The binder covers a patch of loops and short helices on a MobA-like NTP transferase domain-containing protein from Halieaceae. A proline and several leucines form a greasy stretch there, with aspartates on one side and a tryptophan and arginines on another. Every structure and binding effect described here is computed rather than measured.

Target: MTVGVLLLAAGRSARYGSDKRLARLPAGETLLATVVANVQRSGLPLRVCLRPDDGAARQLLEAQAVSVLPCPDSVLGMGHTIADAIPLLPACWRGVLIALADMPAIQPETFCQVATELVEGAIVVPVWRGRAGHPVAFSRAWFGALANLSGDRGARALIQANPGKCREIAVTDPGILLDIDRPSDLVLY

Starting minibinder: QNKSESEKKYLQVLKQIFLKEIEQYKEENGDDFNSEEFQRIKKEFREILEEMDVDDEELEEFLKEFQ

A model of the two together, with the target as the first chain:
Amino acid sequence: MTVGVLLLAAGRSARYGSDKRLARLPAGETLLATVVANVQRSGLPLRVCLRPDDGAARQLLEAQAVSVLPCPDSVLGMGHTIADAIPLLPACWRGVLIALADMPAIQPETFCQVATELVEGAIVVPVWRGRAGHPVAFSRAWFGALANLSGDRGARALIQANPGKCREIAVTDPGILLDIDRPSDLVLY
Amino acid sequence: QNKSESEKKYLQVLKQIFLKEIEQYKEENGDDFNSEEFQRIKKEFREILEEMDVDDEELEEFLKEFQ
Repeated sequence: MTVGVLLLAAGRSARYGSDKRLARLPAGETLLATVVANVQRSGLPLRVCLRPDDGAARQLLEAQAVSVLPCPDSVLGMGHTIADAIPLLPACWRGVLIALADMPAIQPETFCQVATELVEGAIVVPVWRGRAGHPVAFSRAWFGALANLSGDRGARALIQANPGKCREIAVTDPGILLDIDRPSDLVLY
Repeated sequence: QNKSESEKKYLQVLKQIFLKEIEQYKEENGDDFNSEEFQRIKKEFREILEEMDVDDEELEEFLKEFQ
């Protein structure tokens, strides 16, 4: 079963004060490049959502052989971004991991573990010490619902509405909980 | 401290998660660090940090702001 990663990178970083994706971590790489590298190291197929007007980010990612999906409704919220991207996924994908571009600490092995645990009809949610995090996996049966998302809450509404379809899996990676919201968050990482 | 680079990175992630939970708690409850809810959060993170072999002095230094 081919399961790929859809990385949501079309946001505009309103609370951060600048383009968060281009902020550099202490190791010198940008936030976006770090997250992309982690997914690439997982060996899973990758598609990155960008705004259509984001030519510089597109050129950077395509130079690294990373496939980019244009998400024109991303200004309307994360749900719309997902909805734009789902019809553009490769037909052979039997599931998708929804990943966020502001989470640089998720280990490559975690992406693999979540993908491996996905079964038909299920949603897989990684949990570290009782705390649910990202990435969340959806089997292809959910692609219709994902394609109809709207607003800025992403896929959370589907998870909350379908607890009987959610399979929580224990992971050892606390990085599933850590997002970068403010410049001070970069210094500690 | 004789932790590896990987263990140091994990520890930094744990501390950051705890700080973000404290910020969320403060937005809802102010600086009430003596509540049962906050003491439960603090106890949980103490246990997690102890599992990572953080020594008592480092642990108490990290937690002392929230007593």

Residues numbered above 100 belong to the target, and the rest to the 67-residue binder. Each design is compared with the parent sequence, the best one so far.

## Design 1: I17Q, L19F, K20H, E44Q

In the binder's first helix, I17 rests on target P174 and L177, L19 grazes L188, and K20 forms salt bridges with D179, D181 and D185. In the second helix, E44 pairs with R131.

Introduced together, these edits are a large predicted setback for binding. No reliable binding arrangement emerges. Losing charge pairs and making a greasy contact polar could both contribute.

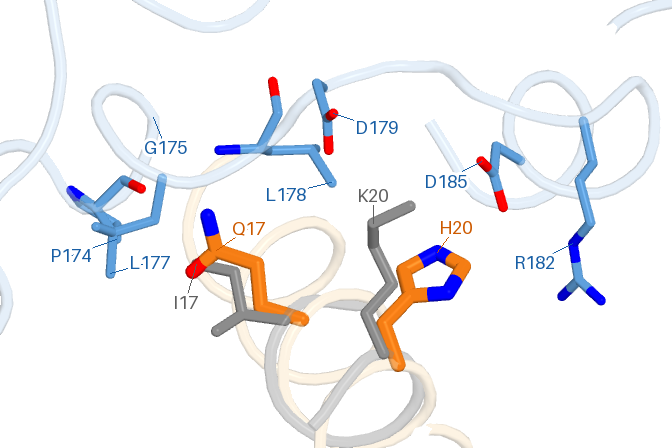
K20H and I17Q laid onto the parent's pose near target P174, L177 and D179, with old side chains gray, new ones orange and target residues blue. Only one of the repeated predictions is pictured each time, with dashes for its possible hydrogen bonds; the discussion ignores those that don't recur across predictions.

## Design 2: Y10F, L14E, E51K

Y10 lies against target P174, L14 against W128 and P174, and E51 pairs with R129.

The predicted interaction is neither stronger nor weaker, so the parent stays. F10 reaches W128 and T172 as well, and E14 hydrogen-bonds to W128, perhaps offsetting the repulsion between K51 and R129.

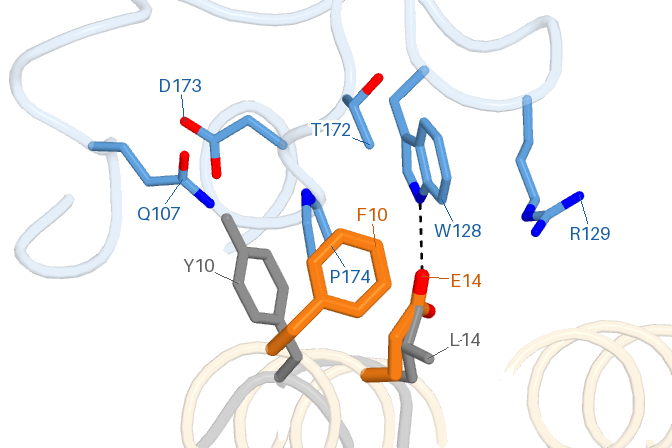
Y10F and L14E beside target W128, T172 and P174.

## Design 3: Q16V, K20Y, F45D, E51W

Q16 touches target L178 and L188 and hydrogen-bonds to D185. K20 sits among the aspartates, F45 brushes R131, and E51 pairs with R129.

With these edits, modelled binding appears greatly diminished, and the binder cannot be placed with confidence. Tyrosine cannot replace lysine's charge, and D45 may disturb the binder's fold.

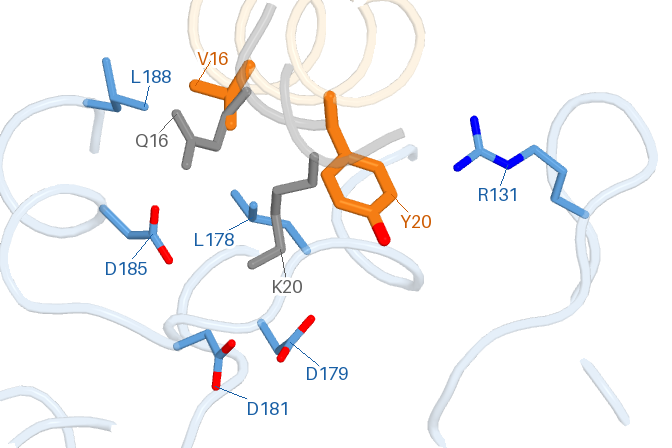
Q16V and K20Y near target L178, D179, D181 and D185.

## Design 4: Y10T, K20R, E21G

Y10 covers target P174, K20 meets the aspartates, and E21 forms a salt bridge with R131.

This mutant is expected to bind far less avidly than the parent, and its position is again uncertain. Arginine keeps the charge but may fit poorly. Alternatively, threonine may cover too little surface, or glycine may loosen the helix.

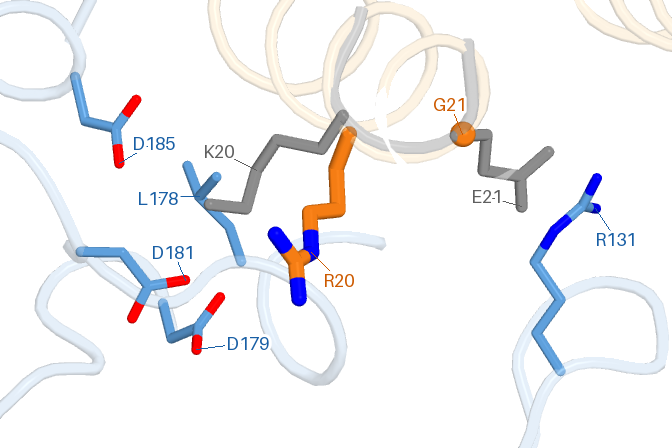
K20R and E21G laid onto the parent's pose near target R131, D179, D181 and D185.

## Design 5: V13I, Q16L

Both positions face the greasy stretch: V13 touches target P174, L178 and Y189, while Q16 lies on L178 and L188 and hydrogen-bonds to D185.

The model favours this variant's interaction, and it becomes the parent sequence. I13 reaches A105, while L16 gives up the hydrogen bond and adds contact with Y189. Binder Q12 also bonds to the L188 backbone. Fuller hydrophobic coverage probably explains the gain.

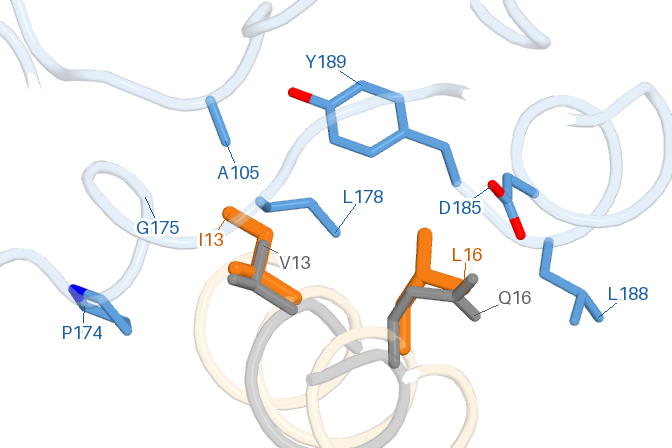
Q16L and V13I among target A105, P174, L178, L188 and Y189.

## Design 6: L19I, K20Y, E21A

L19 skims target L188, K20 pairs with the aspartates, and E21 pairs with R131.

Predicted binding drops sharply. The binder shifts, and although Y20 hydrogen-bonds to D185 and the D179 backbone, the salt bridges from positions 20 and 21 vanish. Neutral hydrogen bonds seem a poor substitute.

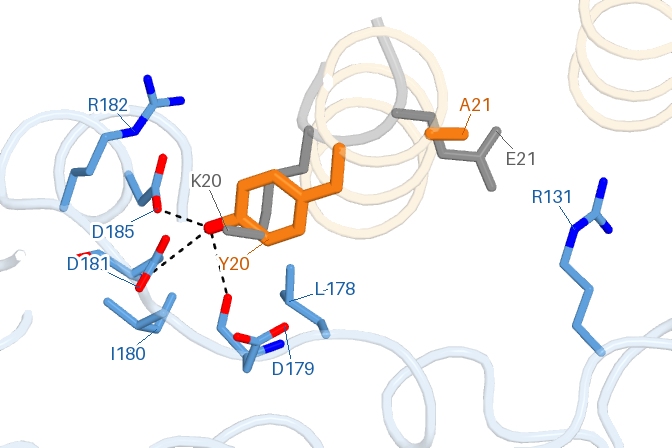
K20Y and E21A near target R131, D179 and D185.

## Design 7: F18Y, I48V, F66I

I48 leans on target R129. Neither F18 nor the third helix's F66 touches the target consistently.

These edits are a predicted improvement and are carried forward. Y18 lightly contacts W128 and R131, V48 stays on R129, and binder E47 gains a salt bridge to R129. That pairing may help, though no edit can be credited individually.

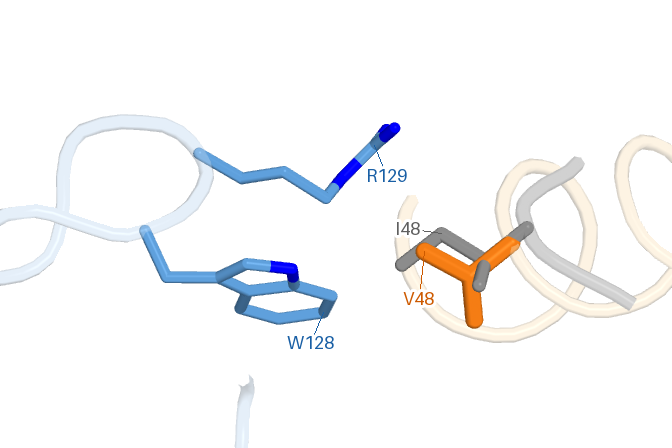
I48V beside target W128 and R129.

## Design 8: K20L, E44D, V48I

K20 engages the target aspartates, E44 pairs with R131, and V48 rests on R129.

Relative to the parent, the computed interaction is much weaker. L20 and D44 make only glancing contact, and E47 loses R129. Position 48 merely regains its earlier residue, so suspicion falls on the lost salt bridges, especially where leucine now faces an acidic pocket.

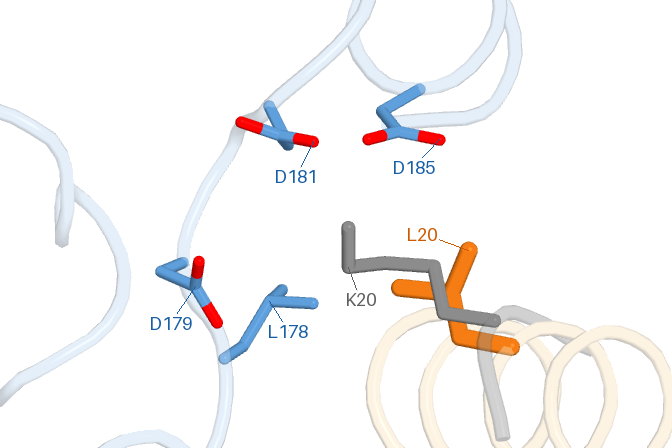
K20L facing target L178, D179, D181 and D185.

## Design 9: I13E, L14M, E23Y, E27D

I13 touches target A105, and L14 touches W128 and P174. E23 and E27 both pair with R182.

Binding appears much diminished in the prediction. E13 brings a negative charge onto greasy L178 and close to D173, a likely penalty. M14 loses P174, and neither Y23 nor D27 keeps its salt bridge.

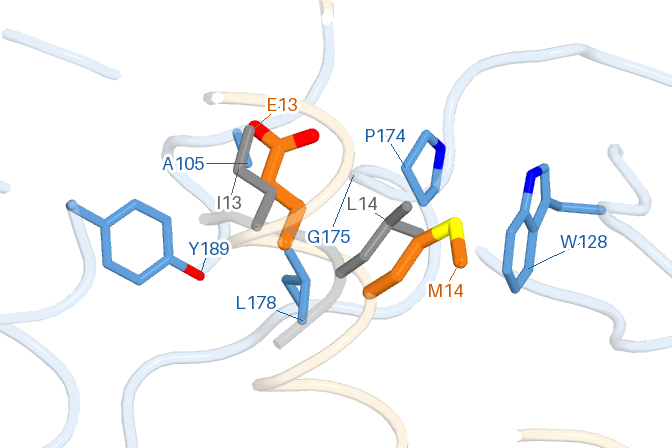
I13E and L14M near target A105, W128, P174 and L178.

## Design 10: I17M, E44Y, E51Q

I17 sits on target P174 and L178, while E44 and E51 pair with R131 and R129, respectively.

This mutant should bind about as well as the parent, which is kept. M17 extends to W128 and L177, Y44 lies along W128, R129 and R131, and Q51 hydrogen-bonds to R129. The added contact may balance the lost charge pairs.

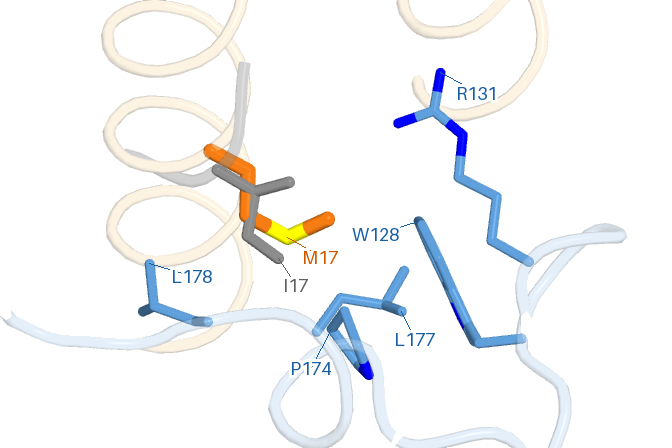
I17M among target W128, P174, L177 and L178.

## Design 11: L14F, E23D, E27Y, E44F

L14 contacts target W128 and P174, E23 and E27 pair with R182, and E44 pairs with R131.

The interaction is predicted to be disfavoured. F14 loses P174, and only D23 still pairs with R182. F44 covers the same residues as Y44 did but lacks its backbone hydrogen bonds, so it may compensate less for the missing charge.

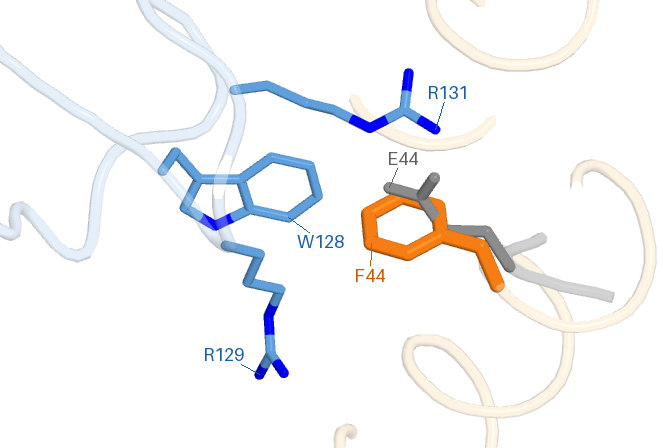
E44F beside target W128, R129 and R131.

## Design 12: L14A, E44D, L59I

L14 lies against target W128 and P174, E44 pairs with R131, and L59, in the third helix, has no lasting target contact.

Computed binding rises, making this the new parent. A14 still touches W128, and binder Y10 now rests against that tryptophan and hydrogen-bonds to it, perhaps using the vacated room. D44 only brushes R129. Its presence here strengthens the case against K20L in design 8.

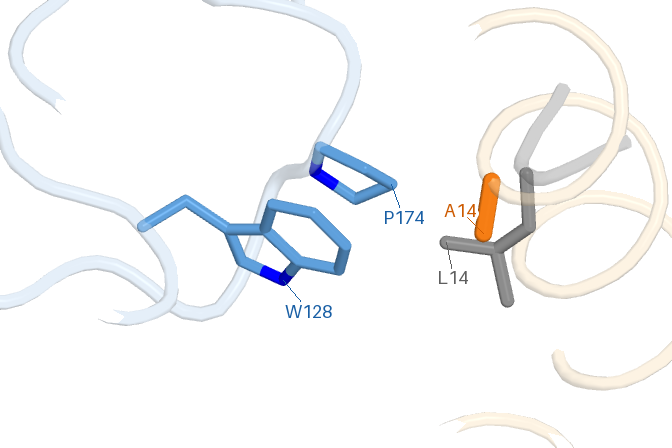
L14A next to target W128 and P174.

## Design 13: Y10F, I17V, F38Y, R40A

Y10 hydrogen-bonds to target W128 and lies over it and P174. I17 touches P174, L177 and L178. F38 and R40, in the second helix, stay off the target.

Together the edits are a modelled improvement and join the parent sequence. F10 keeps the packing without the hydrogen bond, V17 retains P174 and L177, A14 moves onto P174, and D44 pairs with R131. Smaller side chains may let the helices settle better, but the cause is not isolated.

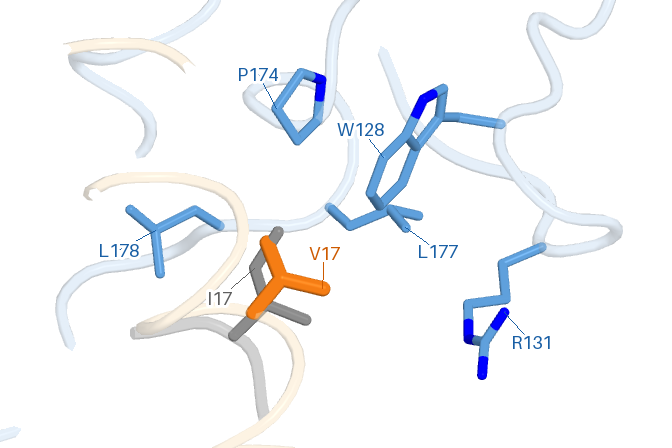
I17V near target P174, L177 and L178.

## Design 14: L19K, D32N

L19 grazes target L188, while D32 sits in a loop with no regular target contact.

The predicted interaction is about as strong as before, and the parent stands. Neither new residue engages the target. E27 loses R182 and Q12 loses L188 at no evident cost, suggesting these contacts are peripheral.

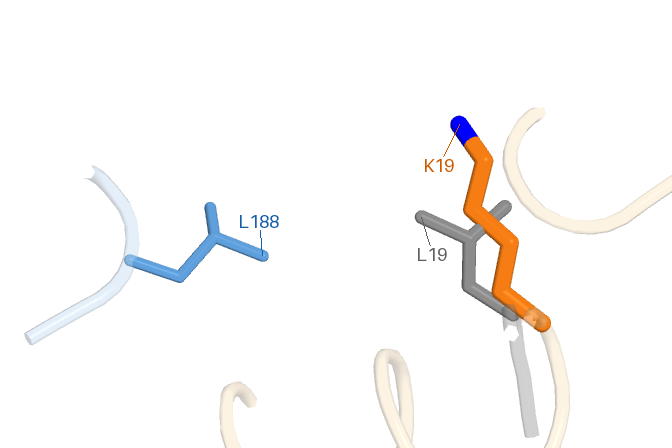
L19K near target L188.

## Design 15: K3F, K42L, F62L

K3 near the binder's start, K42 in its second helix and F62 in its third all lack sustained target contact.

Modelled binding appears unaffected, and the edits are not kept. The replacements also stay off the target, which probably explains the result.

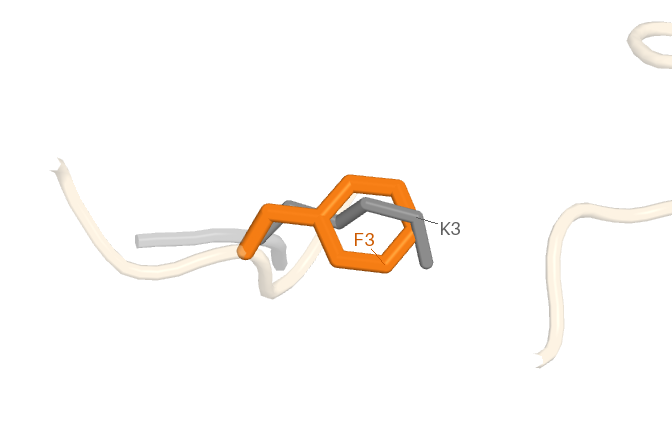
K3F, with no target residue close enough to be drawn.

## What this target wants

Design 13 is the overall best, with a confidently modelled interface and far better predicted binding than the start.

Final sequence: QNKSESEKKFLQIAKLVYLKEIEQYKEENGDDFNSEEYQAIKKDFREVLEEMDVDDEEIEEFLKEIQ

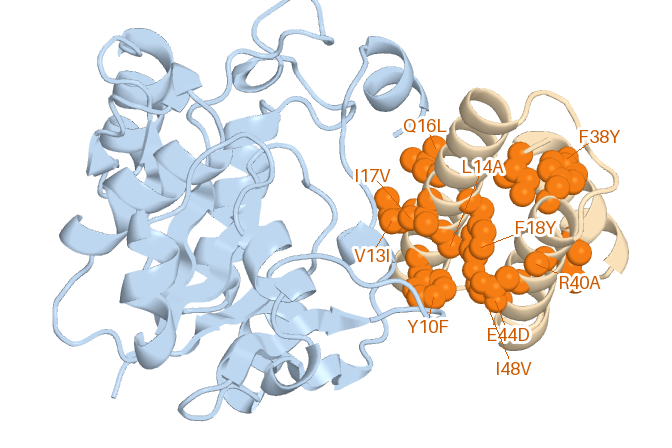
The final complex, with the target pale blue, the binder pale orange and side chains that differ from the start as orange spheres.

The predictions favor a hydrophobic face on the binder's first helix. I13 and L16 cover the target around L178 and Y189, a compact nonpolar residue at 17 meets P174 and L177, and an aromatic at 10 with alanine at 14 suits W128 and P174.

Around that face, they favor complementary charges. Lysine at 20 meets target D179, D181 and D185, and every design replacing it fares far worse, even with arginine, though always alongside other edits. Acidic residues at 21, 44, 47 and 51 meet R129 and R131, supported by Y18 and V48. Positions 44 and 51 can tolerate substitutes when other contacts appear to compensate.

The predictions argue against replacing K20, putting charged or polar residues at 13 or 17, and stripping away charge pairs with nothing in return.